Substitutions in a minibinder against a Paenibacillus TetR family protein

The target is a protein from an unclassified Paenibacillus that contains a TetR family transcriptional regulator C-terminal domain. Its site is a mostly helical surface, with aromatic side chains in the middle and charged ones around the rim.

Target sequence, possibly one domain of the protein: MADDKMNAMVENSSEHFKNMPSAADQIRYMFDRFRQQSLDELRKWLAFHLEFMLYAARQPELTERWNQYASKALLFMQEIMEGGIKTGEFRSDLDIAAASLLFWSVRDGLALQFMLSGEETDYKSMINEMEKKVFRYIIG

Starting minibinder, 78 residues: PIEFLAEGVIRHLKKLARRYAAGPSGEDAAEIERDIDATLSLLESLLYALEPYVEEDPDVGRMYKEISDLVKEVKRSR

Here is the predicted structure of the unmutated complex.
Amino acid sequence: MADDKMNAMVENSSEHFKNMPSAADQIRYMFDRFRQQSLDELRKWLAFHLEFMLYAARQPELTERWNQYASKALLFMQEIMEGGIKTGEFRSDLDIAAASLLFWSVRDGLALQFMLSGEETDYKSMINEMEKKVFRYIIG
Amino acid sequence: PIEFLAEGVIRHLKKLARRYAAGPSGEDAAEIERDIDATLSLLESLLYALEPYVEEDPDVGRMYKEISDLVKEVKRSR
Repeated sequence: MADDKMNAMVENSSEHFKNMPSAADQIRYMFDRFRQQSLDELRKWLAFHLEFMLYAARQPELTERWNQYASKALLFMQEIMEGGIKTGEFRSDLDIAAASLLFWSVRDGLALQFMLSGEETDYKSMINEMEKKVFRYIIG
Repeated sequence: PIEFLAEGVIRHLKKLARRYAAGPSGEDAAEIERDIDATLSLLESLLYALEPYVEEDPDVGRMYKEISDLVKEVKRSR
């Protein structure tokens, strides 16, 4: 759980994830994983990421590591979006880079909003609402 | 993956520790110490985030032990 992005990428290259019926199901699975993460776990993970970024801003080698890490997450979701376009699940004019960025921005924005305060039920309710918004965007 | 970031921080700390052990003078030593402290803080934050998964995931357990041992070693050497 502490490495959700990495676990998601490893699981998504697994036979289980590759055999999922659709790109939409893959995205639903990702939101299910977000809901499974407790606020306590989220806050610990976010603290590490924020500390990493603040320190990395002054350390070029760590900045490069962060950029590669973030790029892998974006490309992973772009491949899912691309798959959904090919199957007709997602609108054919979808900007894949923008959709991938939107997906991760929703996750990150919710994490920041709940970093210091907020209740578990509100957090999960907002994940549900953001999932609806993401699907509205990618389906049209 | 998180291991990719963790590896970067571990390598960075080891490099700083070697530079400090080489006996730098004055201002350079102080800067290296501040960087070691910042890097230790970052690794401790990662340990805190990893702790809930150590018993469930053997890869997390190995990473946790590696980082924990390194943090203890660097703190003892100062």

The binder meets the site mainly through helices 1 and 2. Nothing here is measured; all structures and outcomes are predictions. Each candidate derives from, and is compared with, the parent sequence, meaning the best design so far.

1. The substitutions are L5Y and Y48E. In helix 1, L5 nestles among target F52, R65, W66 and Y69; in helix 2, Y48 rests on target K44. The predicted outcome for binding is a large decline, and neither is kept. Y5 shifts toward target W45 and F48 and hydrogen-bonds to target H49, while E48 hardly reaches target K44. The aromatic cluster may accommodate leucine better than a larger, polar ring.

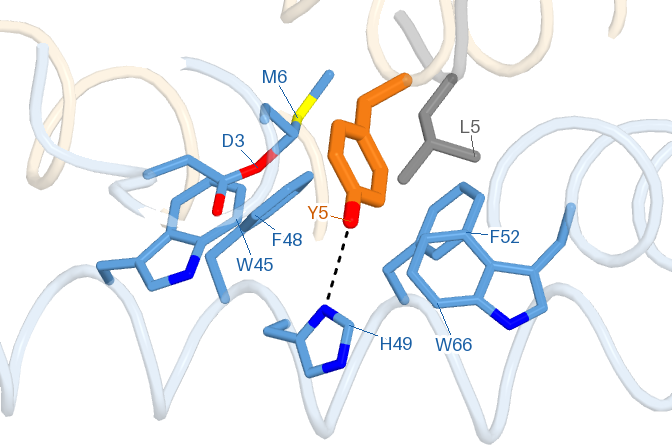
L5Y near target W45, F48, H49, F52 and W66, with the old side chain gray, the new one orange and target residues blue. In every panel, a dashed line is a polar contact in that particular model; a bond that most other predictions lack is treated as absent in the text.

2. P1V changes the N-terminal residue, which lies against target M6, and G8D changes a helix 1 glycine that grazes target L62 and R65. In the model, this looks like a big step backward and is dropped. V1 moves to target Y69, and D8 forms a salt bridge with target R65, but binder F4 loses its backbone hydrogen bond to that arginine. The new side chain may draw the arginine out of a better arrangement.

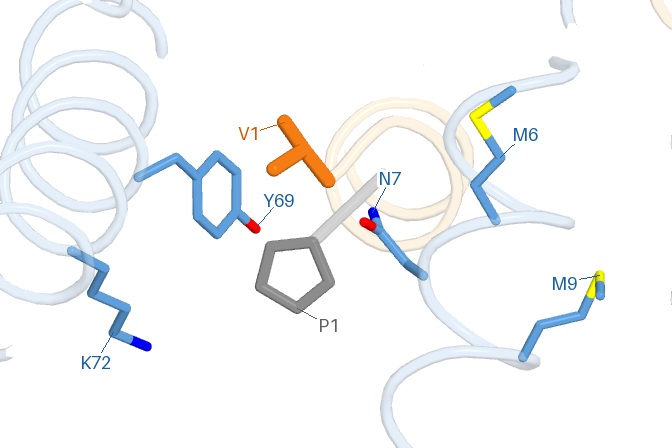
P1V with target M6, N7 and Y69.

3. This candidate carries F4R, L42A and Y53E. F4 in helix 1 contacts target R65 and Q68, L42 in helix 2 sits against target F48, E51 and F52, and loop residue Y53 meets target A2 and E41. It is predicted to bind far less strongly than the parent sequence, which stays. No reliable complex emerges. Plausibly, alanine leaves a hydrophobic gap and glutamate repels target E41.

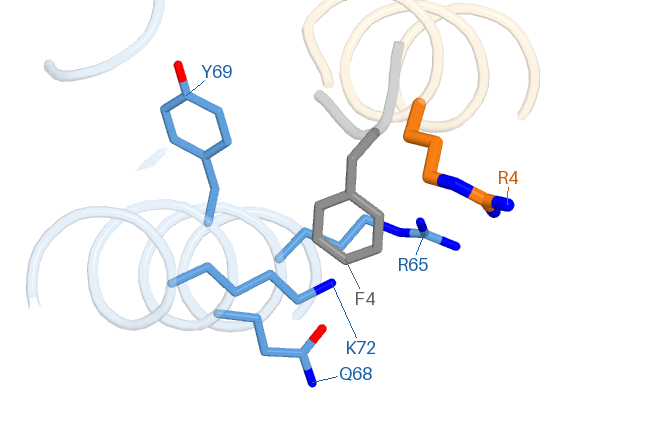
F4R with target R65, Q68, Y69 and K72.

4. Next come I2D, F4M and D35S. I2 in helix 1 touches target D3, W45 and F48, F4 lies along target R65 and Q68, and D35 in helix 2 skims target Y55 and Q59. Computed binding declines, so none is retained. D2 hydrogen-bonds to target H49 but sits near the like charge of target D3. M4 keeps the backbone bond and S35 gains one to target Y55, yet binder E7 loses its salt bridge to target R65. Charge repulsion and that loss may outweigh the gains.

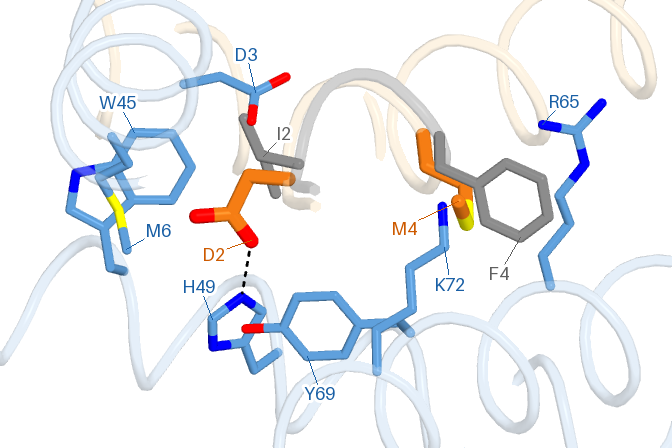
I2D and F4M with target D3, W45, H49, R65 and K72.

5. R11D, S45Y and Y48P come together. R11 in helix 1 sits near the like charge of target R65; in helix 2, S45 hydrogen-bonds to the backbone of target F48 and Y48 leans on target K44. The modelled mutant looks like a step backward and is set aside. D11 has no lasting contact, Y45 spreads over target A47, F48 and E51, and P48 still meets target K44. Proline may strain the helix, which would fit the packing lost at nearby binder Y53.

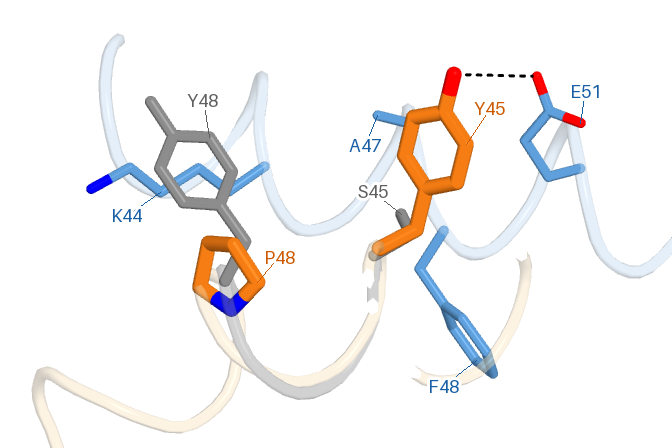
S45Y and Y48P with target K44, A47, F48 and E51.

6. K15Y replaces the helix 1 lysine paired with target E61, and L42W enlarges the residue against target F48, E51 and F52. The prediction suggests much weaker binding than for the parent sequence, which stands. The binder cannot be placed with confidence. Tryptophan may be too bulky here, though the missing salt bridge could also matter.

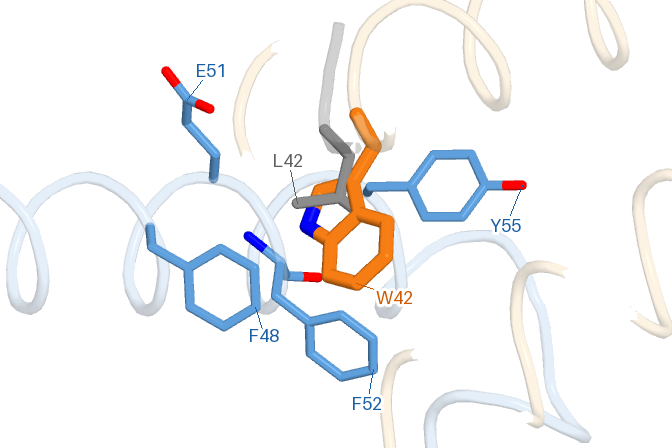
L42W with target F48, E51, F52 and Y55.

7. E7D and L16V shorten two helix 1 side chains: E7 pairs with target R65, and L16 brushes target Y55. The expected outcome is a decline, and both are discarded. D7 keeps the salt bridge, V16 has no steady partner, and binder H12 loses touch with target L62. These small shifts do not clearly explain the result.

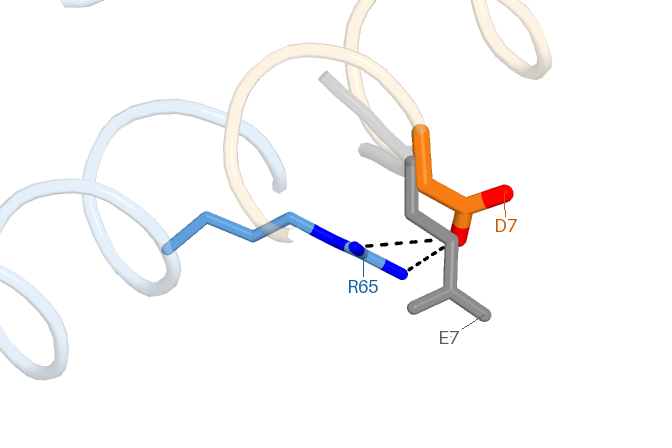
E7D beside target R65.

8. The substitutions are E7K, H12I and L42K. E7 pairs with target R65, H12 in helix 1 hydrogen-bonds to target Y55 and touches target Q59 and L62, and L42 covers target F48 and F52. This looks like a major predicted setback and goes no further. No bound arrangement is trustworthy. Likely costs include repulsion from target R65, a lost hydrogen bond and a charge on an aromatic patch.

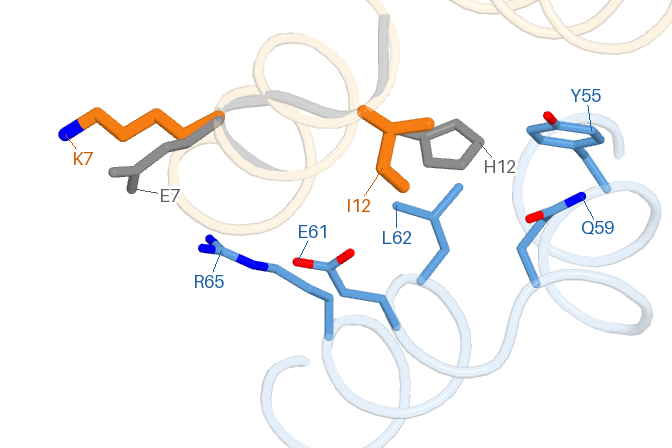
H12I and E7K, overlaid on the parent's pose, with target Y55, Q59, E61, L62 and R65.

9. Here E7K joins L42F and Y53P. The old residues respectively meet target R65, the patch around target F48 and F52, and target A2 and E41. In the model, the variant seems to bind far more weakly, so the parent sequence remains. Its placement is uncertain. A rigid ring may fit poorly where leucine sat, but the charge reversal or the proline could equally be responsible.

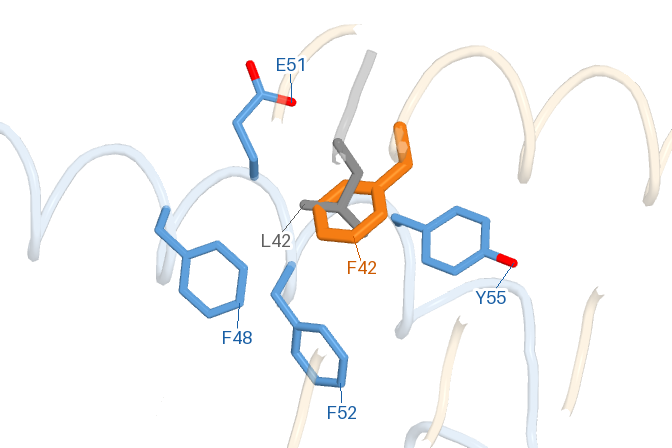
L42F with target F48, E51, F52 and Y55.

10. K15L and L42K replace the partner of target E61 and the leucine on target F48, E51 and F52. The computed outcome is a steep decline, and neither is kept. The model settles on no convincing complex. The pair probably mismatches both surfaces, offering a hydrocarbon to an acid and a charge to aromatic rings.

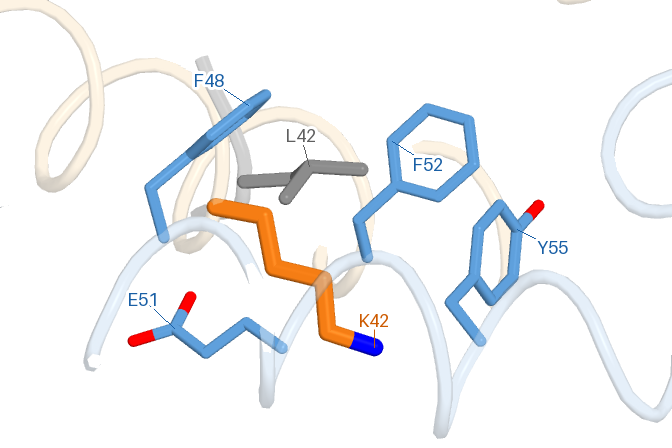
L42K, overlaid on the parent's pose, with target F48, E51, F52 and Y55.

11. P1S and R11E replace the proline on target M6 and the arginine near target R65. In the prediction, this mutant looks like an improvement, and it becomes the parent sequence. S1 only grazes the target and binder E11 has no steady contact, while binder D35 gains a backbone hydrogen bond with target Y55. Relief of repulsion is a plausible reason, although neither substitution is isolated. R11D also removes that charge in candidate 5, where its companions may mask any benefit.

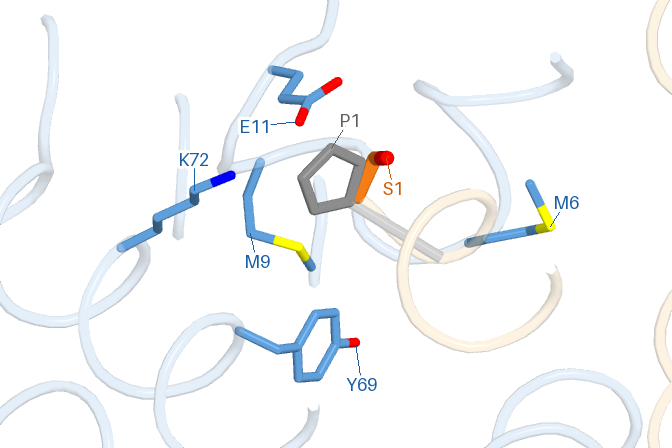
P1S with target M6, M9, E11, Y69 and K72.

12. This candidate carries H12R, S41N and D59E. H12 now hydrogen-bonds to target Y55 and Q59, S41 in helix 2 skims target E51, and D59 in helix 3 has no stable contact. It is predicted to bind about as strongly as the parent sequence and is not adopted. R12 keeps both hydrogen bonds and pairs with target E61, but binder K15 loses that partner, so one salt bridge apparently replaces another. N41 and E59 add no contacts.

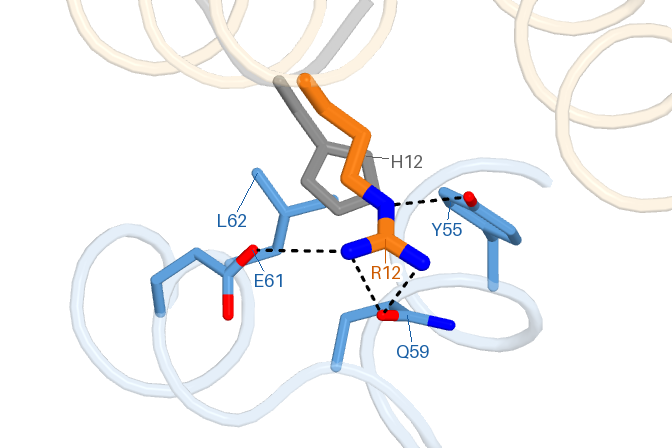
H12R with target Y55, Q59, E61 and L62.

13. F4Y, S41R and Y48D alter residues that respectively lie on target R65 and Q68, brush target E51 and rest on target K44. The modelled outcome is essentially no change, and the parent sequence stays. Y4 reproduces the old contacts, R41 remains peripheral, and D48 largely lets go of target K44. Packing at binder position 48 thus appears dispensable.

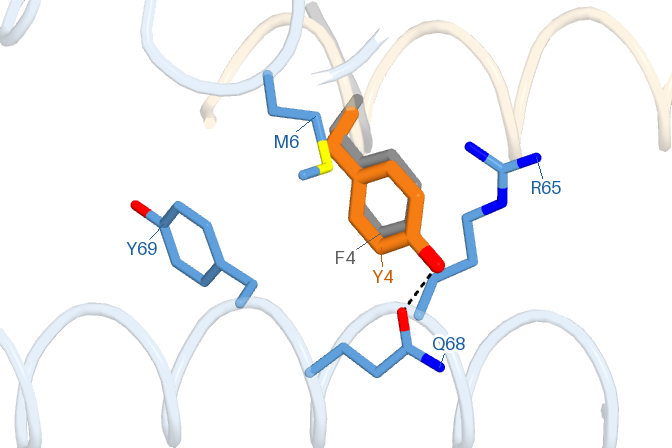
F4Y with target M6, R65, Q68 and Y69.

14. Next come F4L, D35E and Y53R. F4 lies on target R65 and Q68, D35 has a backbone hydrogen bond with target Y55 and a salt bridge to target R58, and Y53 meets target A2, K5 and E41. The computed result looks like a step forward, and all three enter the parent sequence. L4 keeps the backbone bond to target R65. The longer E35 hydrogen-bonds to target Y55 and Q59 while holding its salt bridge, and R53 pairs with target E41 despite nearby target K5. Better polar pairing at both ends of helix 2 may explain the gain, but the credit belongs to the set.

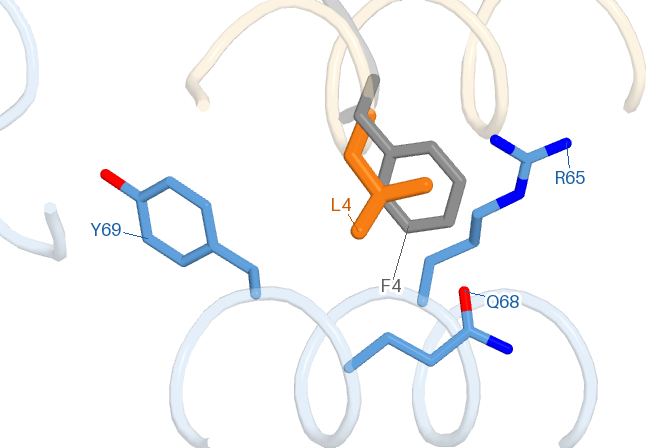
F4L with target R65, Q68 and Y69.

15. The substitutions are E3L, L4Y and Y48D. E3 in helix 1 has no regular partner, the L4 side chain touches target Q68, and Y48 leans on target K44. Predicted binding seems about equal to that of the parent sequence, which is retained. L3 finds no partner either, and Y4 adds packing against target R65 and Y69, but binder I2 loses target W45 and Y69 and D48 scarcely reaches target K44. Gains and losses may cancel.

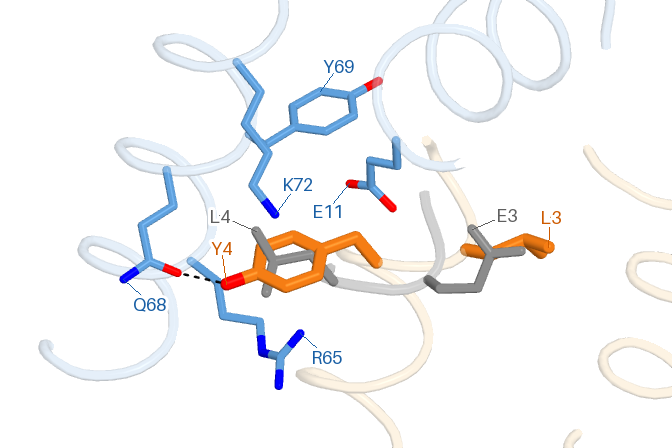
L4Y and E3L with target E11, R65, Q68, Y69 and K72.

16. L5I, E35W and P52Y come together. L5 sits among target F48, F52, R65, W66 and Y69, E35 bonds to target Y55, R58 and Q59, and loop residue P52 touches target E41. The predicted outcome is a large decline, and none is kept. There is no dependable complex to inspect. Beta-branched isoleucine may fit the cluster poorly, and tryptophan cannot replace the glutamate's salt bridge.

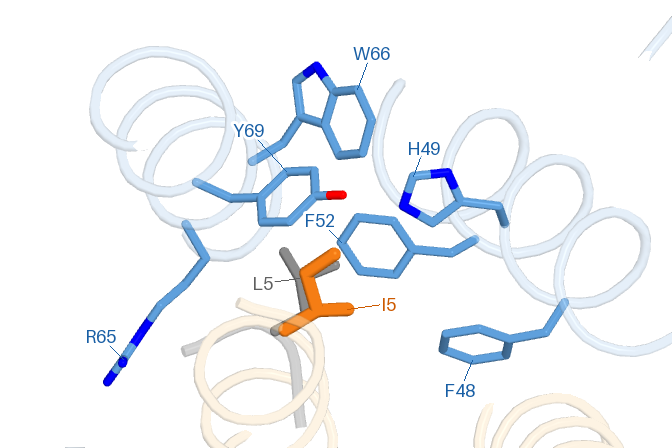
L5I with target F48, F52, R65, W66 and Y69.

The best design is candidate 14, which carries P1S, F4L, R11E, D35E and Y53R. It is predicted to bind better than the start, and its interface is modelled with confidence.

Final sequence: SIELLAEGVIEHLKKLARRYAAGPSGEDAAEIEREIDATLSLLESLLYALEPRVEEDPDVGRMYKEISDLVKEVKRSR

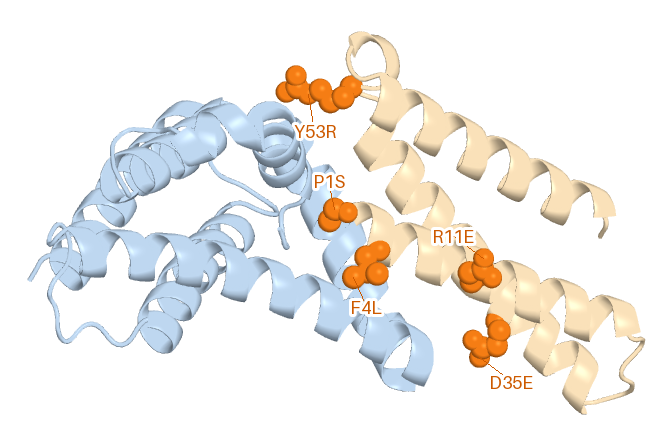
The whole final complex, with the target pale blue, the binder pale orange and side chains that differ from the start as orange spheres.

The predictions favor a core of aliphatic binder side chains, I2, L5, V9, L42, L46 and L50, against target W45, F48, F52, W66 and Y69. Leucine is the safest choice at binder positions 5 and 42: every candidate replacing either fares far worse, though always with other substitutions present.

Around that core, they favor complementary charges, with binder E7, K15, E35 and R53 facing target R65, E61, R58 and E41, respectively. Binder position 12 suits a side chain that hydrogen-bonds to target Y55, and position 11 appears better without a positive charge. Position 4 accepts leucine, phenylalanine or tyrosine, each preserving the backbone bond to target R65, and positions 41 and 48 have some latitude. The models argue against charges or added bulk in the core, aspartate at binder positions 2 and 8, and proline within helix 2.